# Side-chain replacements in a minibinder against a transcriptional activator

The starting design was a 77-residue minibinder modelled with two helices lying against a transcriptional activator, whose sequence here may cover a single domain.

Target: MKLSKKDYDLLDKELMQFKDIDKSIATRQMELMSKDGINFITYRTNGLLNHPDMIVEKWSDDLILRNMDIFKETVQKLIEEMDNEQKEIFSLHWLNHQYSWEEVMFYINCSKSSIYRKRKAILKIYAKLKGWH

Starting design: SSEEEIERIIRKIEQVEDAIIEIVKKFLRKPKSPSTIKAVILLLKVLMKILKILYQELEEEESEEEQFNKYEKKKDQ

Predicted complex (target, then binder):
Amino acid sequence: MKLSKKDYDLLDKELMQFKDIDKSIATRQMELMSKDGINFITYRTNGLLNHPDMIVEKWSDDLILRNMDIFKETVQKLIEEMDNEQKEIFSLHWLNHQYSWEEVMFYINCSKSSIYRKRKAILKIYAKLKGWH
Amino acid sequence: SSEEEIERIIRKIEQVEDAIIEIVKKFLRKPKSPSTIKAVILLLKVLMKILKILYQELEEEESEEEQFNKYEKKKDQ
């Protein structure tokens, strides 16, 4: 597998979205409930109770939610494949405070060339899981 | 503004809580088919997850307001 600098930068940017993925999914689910004229407070909430299969089907059919679920599942598989050092790097750069690569170097005490090799290793795993070849 | 965002989050929380209560009331009143039971359980799980996220957002907004107010207090001293 050969990835360009632009490929690595794209994958890196995509992973930055994982921190807020649950919030994004919830926001979309709320939007879908509202768009069908479903009102949570009153008469429209009764519609949910009469036709719960409709909203569940709508969430299942929504392309945006499906893509978010696929992204979340793919990153979860990435986390399962990573070793302990890679998980620490992932948490520092893509999760918690989303530290810069220079800050990550400080936390794990490694050289610049070493951190970029470790970055590429993680991103190659992610590319493979996305089906990039 | 921060106050408008907090009020917006609270309104969403109240809407979701009311929906959960009404769903539970109606679900308990009469027998349902297995497929309907499964759909209602999934719907309730999603609503509870949304509620948790909304409370986390509210806590974050209130915390940011408190930090800003402390900063302004120090400047006035």

All structures and binding effects described here were computed, not measured.

On binder helix 1, Q15 rested on target F40, E22 on target T45, and I23 and K26 on target L49. On helix 2, A39, V40, L42 and L43 covered the target helix from P52 to W59, while V46, L47 and I50 met target A26, Q29, M30 and M33. Binder K49 and E57 formed salt bridges with target D22 and K23, respectively. Each variant was made from, and compared with, the best design so far, called the template.

## The edges of the interface

The first variant, Q15→R/I53→Y, had weaker predicted binding. Binder Q15 had lain against target F40, and I53 against target D22 and K23, but neither new side chain could be placed reliably. The larger residues may have fitted these sites poorly.

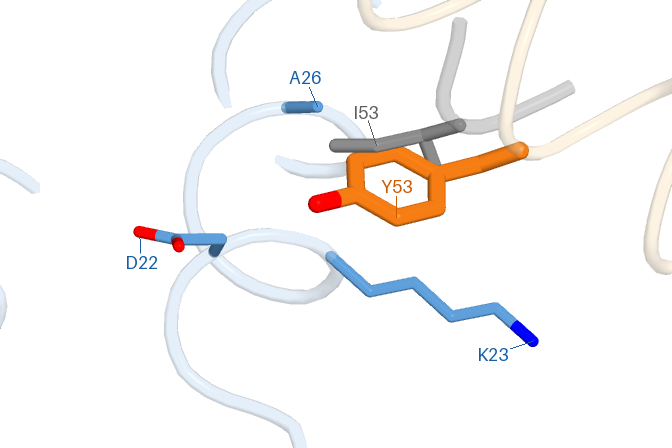
Binder I53→Y is shown beside target D22, K23 and A26, with the old side chain gray, the new one orange and target residues blue. In every panel, a dashed line is a polar contact in that particular model; the text goes by what most predictions agree on, which may be fewer bonds.

A39→I/K49→Y also weakened predicted binding. Binder A39 had sat against target P52 and D53, and K49 had paired with target D22. The variant's pose was uncertain, but isoleucine may have crowded a small site, and tyrosine could not supply the charge for a salt bridge.

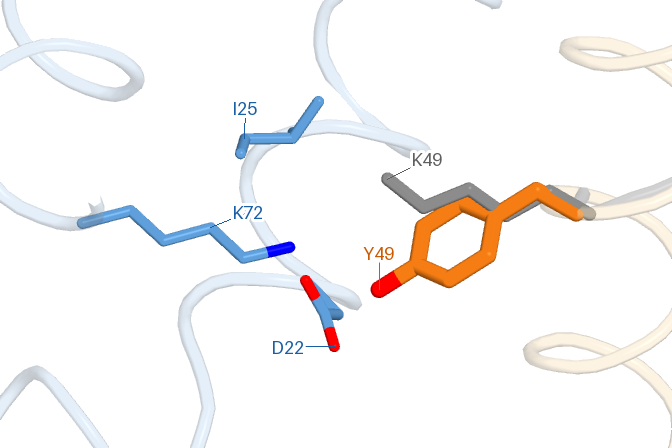
Binder K49→Y is laid onto the template's pose near target D22, I25 and K72.

With Q15→R/E57→K, predicted binding was again weaker. No dependable pose emerged to show what became of the contact with target F40. Binder E57 had formed a salt bridge with target K23, so reversing its charge plausibly turned attraction into repulsion, although R15 may have contributed too.

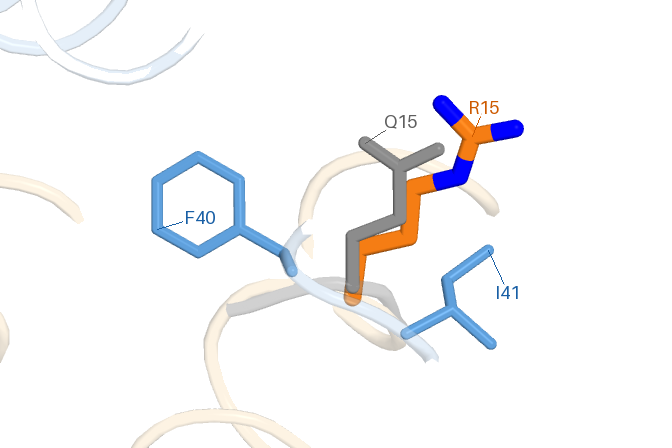
Binder Q15→R is laid onto the template's pose beside target F40 and I41.

Q15→G/S35→K/L42→K strengthened predicted binding and became the template. Glycine gave up the contact with target F40, binder K35 only grazed target D53 as serine had, and K42 packed against target V56 as leucine had. Binder E22 gained contact with target L49. The lysines may have complemented the nearby acidic target D53, but the contacts did not clearly explain the gain.

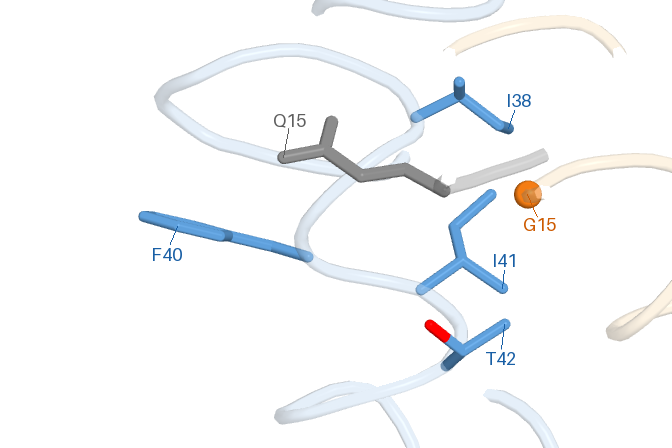
Binder Q15→G is shown with target I38, F40, I41 and T42.

## The target's L48–N50 loop and neighboring surfaces

F27→Y/L43→I gave stronger predicted binding and was carried forward. Binder F27 had made no lasting contact, whereas Y27 hydrogen-bonded to the backbone of target L49 and N50 and packed against L49 and P52. Binder I43 kept leucine's contacts with target P52, I55 and W59 and added L49. The binder shifted, losing some packing elsewhere, including that of L47 on target M33. Tyrosine's hydroxyl probably helped anchor the ring to the loop, though neither replacement was tested alone.

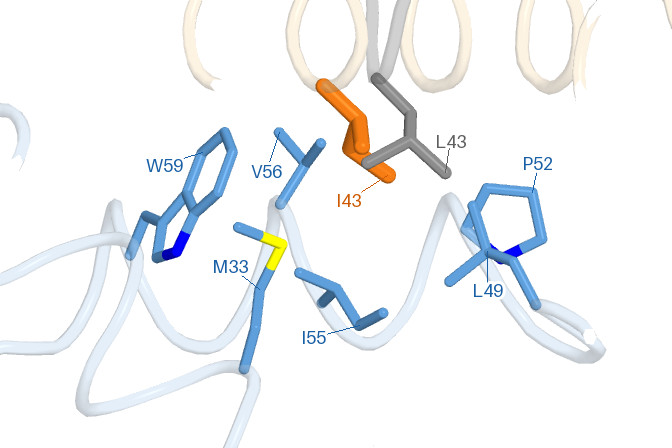
Binder L43→I is shown among target M33, L49, P52, I55, V56 and W59.

For K26→E/A39→I/L47→Y, predicted binding was much weaker. In the template, binder K26 hydrogen-bonded to target N50 and the L49 backbone, A39 touched target P52 and V56, and L47 touched target F40. The variant could not be positioned with confidence. Glutamate cannot donate lysine's hydrogen bonds, and this second setback involving I39 was consistent with limited room at that position.

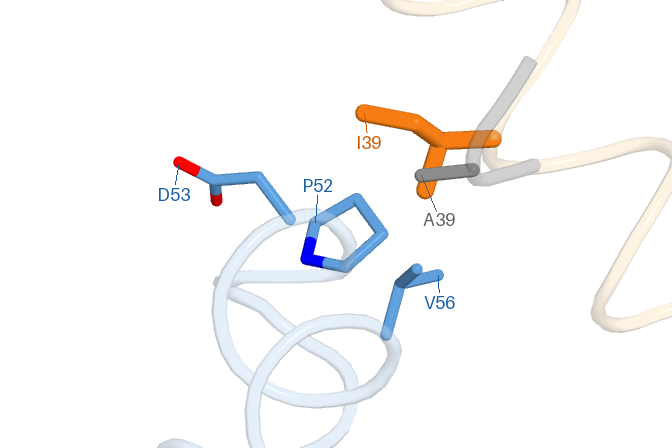
Binder A39→I is shown against target P52, D53 and V56.

A19→I/K26→E left predicted binding about the same, and the template was kept. Binder I19 extended alanine's contact with target F40 to I38 and Y43. Binder E26 lost the loop hydrogen bonds and rested on target L48, while E22 gained hydrogen bonding to target T45 and binder K35 a salt bridge to target D53. Gains may have offset losses, and E26 was evidently tolerable in this combination.

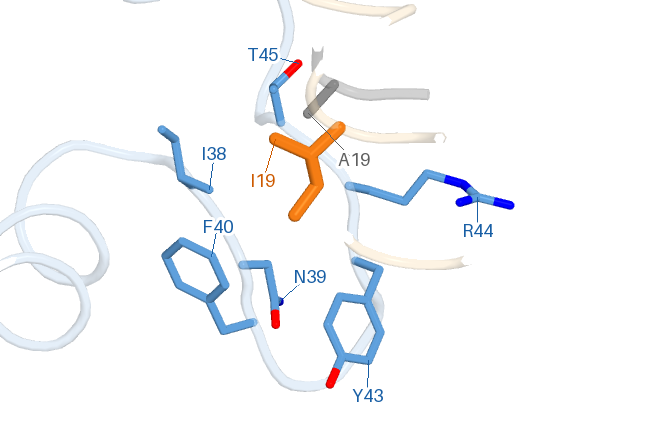
Binder A19→I is shown with target I38, N39, F40, Y43, R44 and T45.

## The central hydrophobic surface

The variant L47→P/K49→M was predicted to bind more weakly. Proline lost leucine's contact with target F40, and M49 only brushed target A26, where lysine had packed. Binder K26 and Y27 also lost hydrogen bonds to the target loop. Proline lacks the backbone hydrogen that a helix needs, so it may have distorted helix 2.

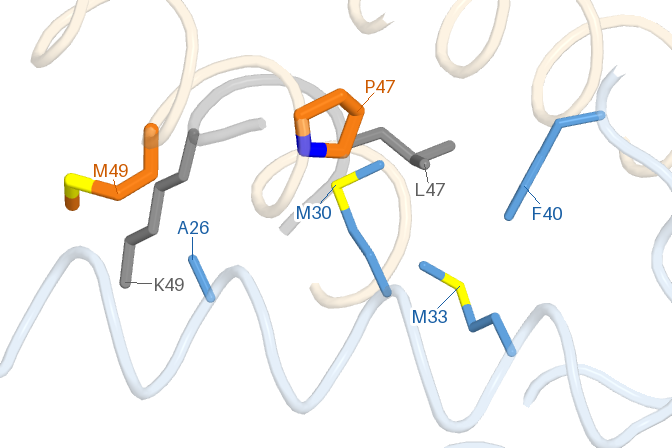
Binder L47→P/K49→M is shown near target A26, M30, M33 and F40.

K12→H/K42→R/V46→A likewise reduced predicted binding. Binder position 12 made no lasting contact before or after, and R42 kept lysine's contact with target V56. Binder V46 had touched target Q29 and W59, but alanine reached only W59, and binder I43 lost target L49. Looser central packing was a plausible cause.

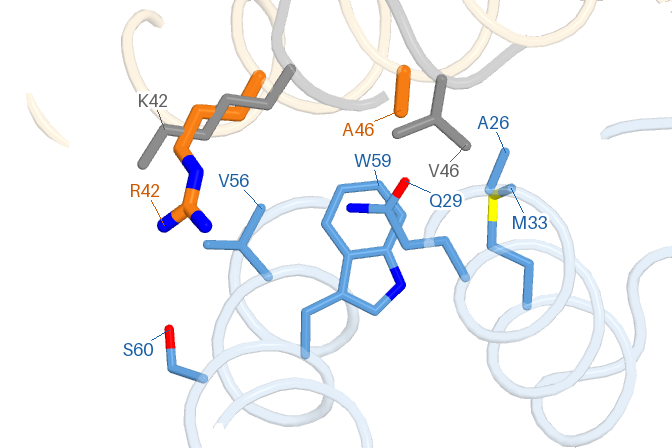
Binder K42→R/V46→A is shown with target A26, Q29, M33, V56, W59 and S60.

With A19→M/I43→A, predicted binding was essentially unchanged, and the template stood. Binder M19 reached target I38 and Y43 as well as F40. Binder A43 only skimmed the surface, where isoleucine had packed against target L49, P52, I55 and W59. The binder shifted, and added packing along helix 1 may have compensated for the loss on helix 2.

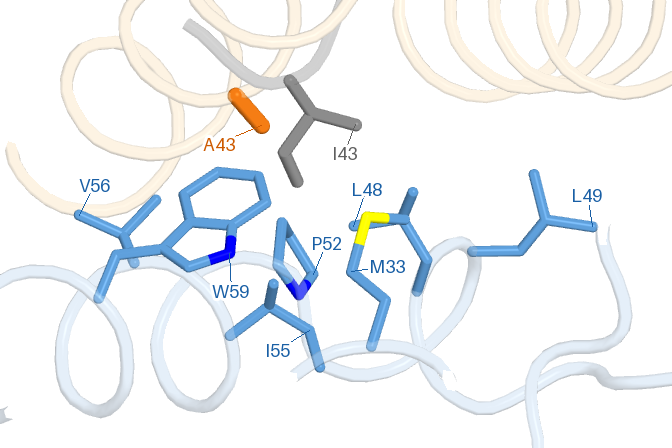
Binder I43→A is shown among target M33, L48, L49, P52, I55, V56 and W59.

A19→T/L47→A made predicted binding much stronger, and this variant became the template. Both old side chains had touched target F40. Binder T19 instead packed against target M30 and T45, while A47 made no lasting contact. Binder K12 now reached target T42, despite nearing the like-charged target K23, and E22 hydrogen-bonded to target T45. Binder I23 and I43 lost contact with target L49. Together, the replacements may have let helix 1 settle along the target's Y43–T45 strand.

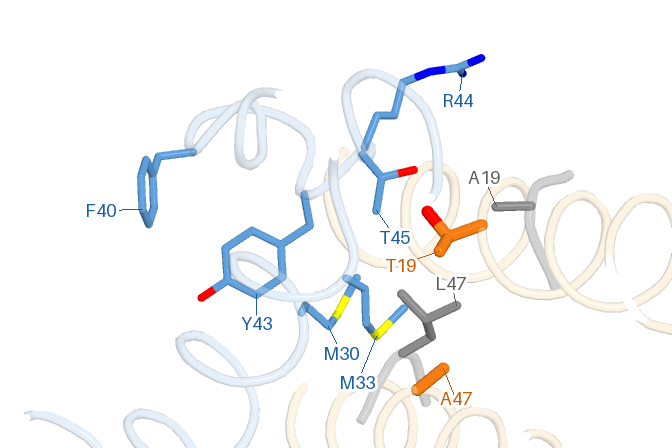
Binder A19→T/L47→A is shown with target M30, M33, F40, Y43, R44 and T45.

Predicted binding of K42→M/I43→T/E57→M was much weaker. Binder M42 still touched target V56, but T43 kept only target I55 and W59, losing M33 and P52. Binder M57 lay against target K23 without glutamate's salt bridge. The binder moved, and K12 left target T42 and Y43. The lost charge pair and a polar group in a hydrophobic site could both have contributed.

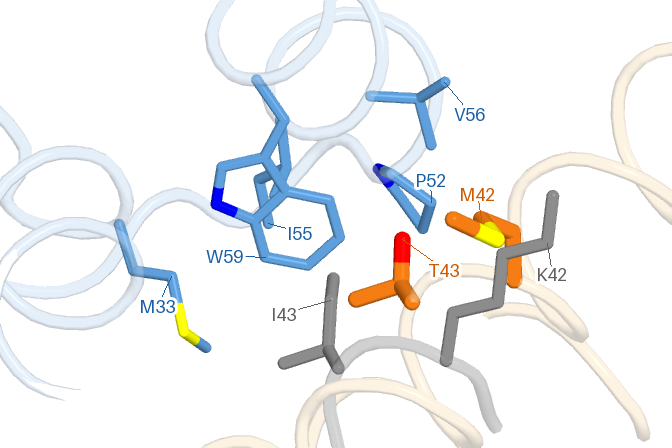
Binder K42→M/I43→T is shown against target M33, P52, I55, V56 and W59.

## The target's Y43–T45 strand and the surface around P52

D18→E/A39→S made no appreciable difference to predicted binding and was not adopted. Binder E18 preserved aspartate's salt bridge with target R44 and added packing against it. Binder S39 stayed on target P52 and hydrogen-bonded to D53. Keeping one position acidic and the other small apparently sufficed, and the extra contacts brought no evident benefit.

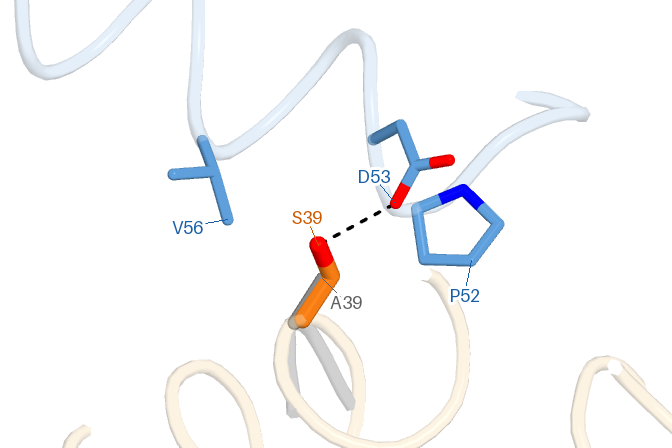
Binder A39→S is shown beside target P52, D53 and V56.

K12→T/Y27→V/T36→R sharply weakened predicted binding. Binder K12 had lain along target I41, T42 and Y43, and Y27 had contacted target L48, L49, P52 and I55. Neither shorter replacement held on to the target. Binder R36 stayed on target P52 but exchanged threonine's hydrogen bond to D53 for one to the N50 backbone. The pose changed and binder D18 lost its salt bridge, suggesting that helix 1 had lost support at both ends of its contact surface.

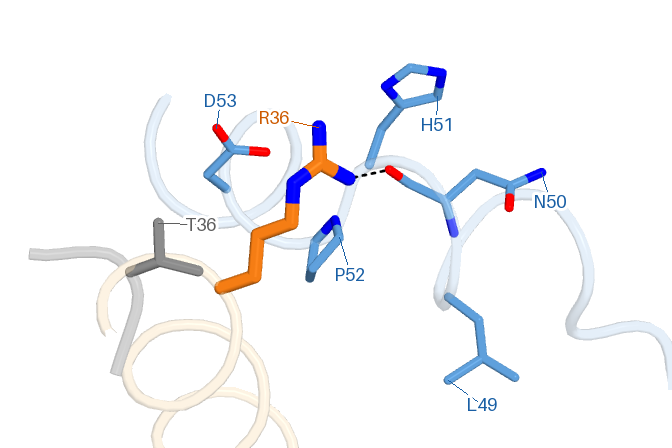
Binder T36→R is shown with target L49, N50, H51, P52 and D53.

For K12→E/D18→A, predicted binding was far weaker. Binder E12 only grazed target F40 in place of lysine's packing along I41 to Y43, and A18 lost the salt bridge with target R44. The hydrogen bond from binder E22 to target T45 disappeared too. A looser hold on the strand probably outweighed any relief of repulsion from target K23.

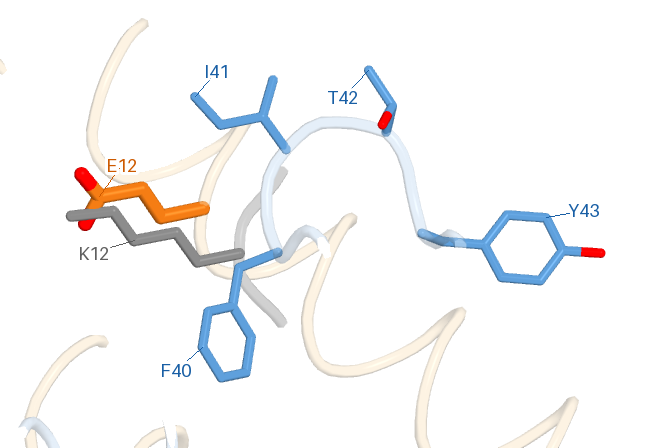
Binder K12→E is shown near target F40, I41, T42 and Y43.

K12→E/I43→L/E57→I was also predicted to bind much more weakly. Its pose was too uncertain to assign contacts. The replacements altered the packing at target I41 to Y43 and the side chain facing target M33, P52, I55 and W59, and removed the charge paired with target K23. Any of these could have mattered.

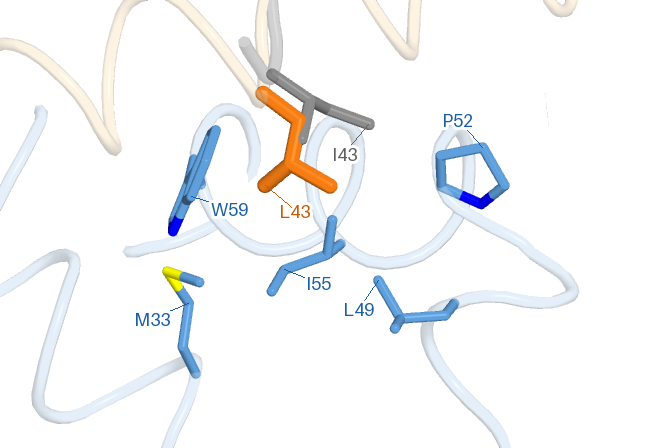
Binder I43→L is shown among target M33, L49, P52, I55 and W59.

D18→Q/I43→L produced much weaker predicted binding. Binder Q18 touched target Y43 instead of pairing with R44, while L43 met the same target residues as isoleucine. The binder shifted, drawing V16 and T19 to target F40 and K12 away from target T42 and Y43. Loss of the acidic group was a likely factor, although leucine's different branching could also have altered the fit.

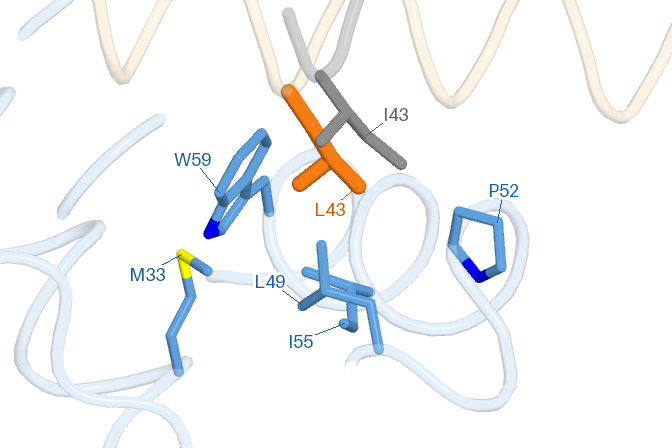
Binder I43→L is shown with target M33, L49, P52, I55 and W59.

With Y27→K/L54→Y, predicted binding fell steeply. Binder Y27 had packed against the target loop and hydrogen-bonded to its backbone, whereas L54 had only brushed target K23 and Y43. Neither new residue had a reliable placement. As with valine, loss of the aromatic ring at position 27 was a reasonable explanation, but added bulk at 54 could not be excluded.

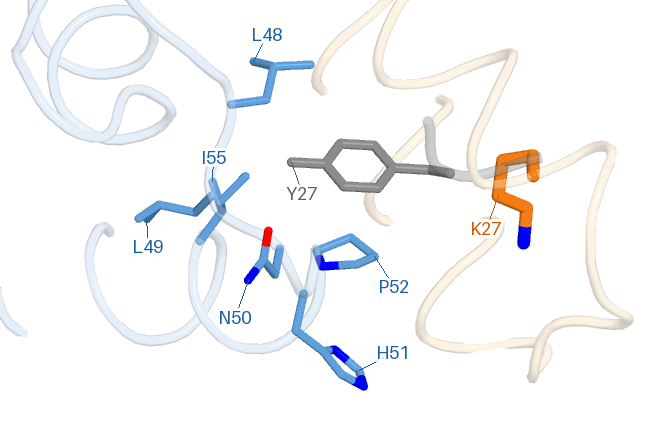
Binder Y27→K is laid onto the template's pose beside target L48, L49, N50, H51, P52 and I55.

G15→D/V46→R greatly weakened predicted binding. Binder G15 had lightly touched target T42, Y43 and R44, and aspartate packed against R44. Binder R46 retained valine's contacts with target Q29 and W59 but lost A26, while binder K12 and V16 both left target Y43. A side chain at 15 may have pushed helix 1 off the strand, and arginine may have suited valine's compact, largely nonpolar site poorly.

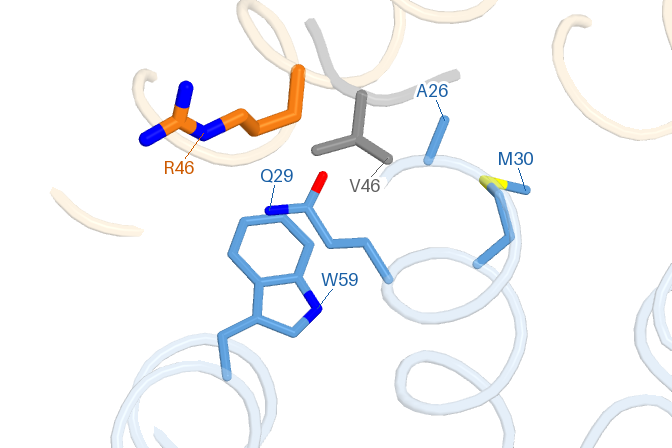
Binder V46→R is shown against target A26, Q29, M30 and W59.

## The interface as a whole

The best design was the template established by A19→T/L47→A. It carried Q15→G/A19→T/F27→Y/S35→K/L42→K/L43→I/L47→A, had a confidently modelled interface, and was predicted to bind much more strongly than the starting design.

Final design: SSEEEIERIIRKIEGVEDTIIEIVKKYLRKPKSPKTIKAVIKILKVAMKILKILYQELEEEESEEEQFNKYEKKKDQ

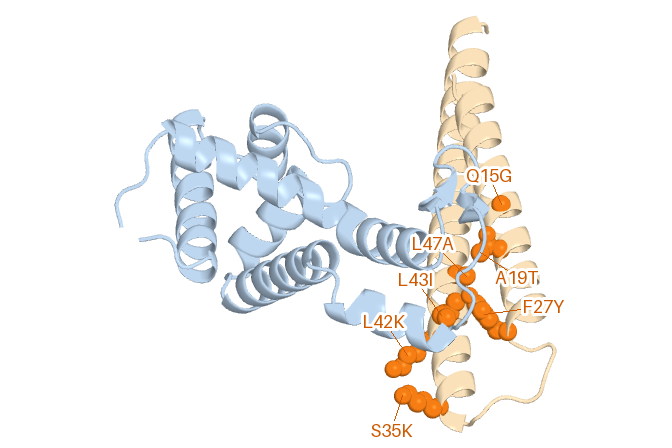
The final complex is shown with the target pale blue, the binder pale orange and side chains that differ from the start as orange spheres.

Because every variant combined replacements, preferences at single positions remained inferences. On binder helix 1, the predictions favored a close fit to the target strand: lysine at 12 along target I41 to Y43, glycine at 15, an acidic residue at 18 for target R44, and threonine at 19 with glutamate at 22 against target T45. At 27 they favored tyrosine, which offered the target's L48–N50 loop both a ring for packing and a hydrogen bond donor.

On binder helix 2, the predictions favored a branched hydrophobic center of I43, V46 and I50 over target A26, M30, M33, I55 and W59, with small residues at 39 and 47. Polar contacts flanked it, from binder T36 to target D53 and from binder E57 to target K23. Alanine at 43 was tolerated alongside methionine at 19, whereas variants introducing threonine or leucine at 43 fared poorly. The predictions disfavored combinations that removed the negative charge at binder 18 or 57, replaced K12, Y27 or V46, added bulk at 15, put isoleucine at 39, or placed proline within helix 2.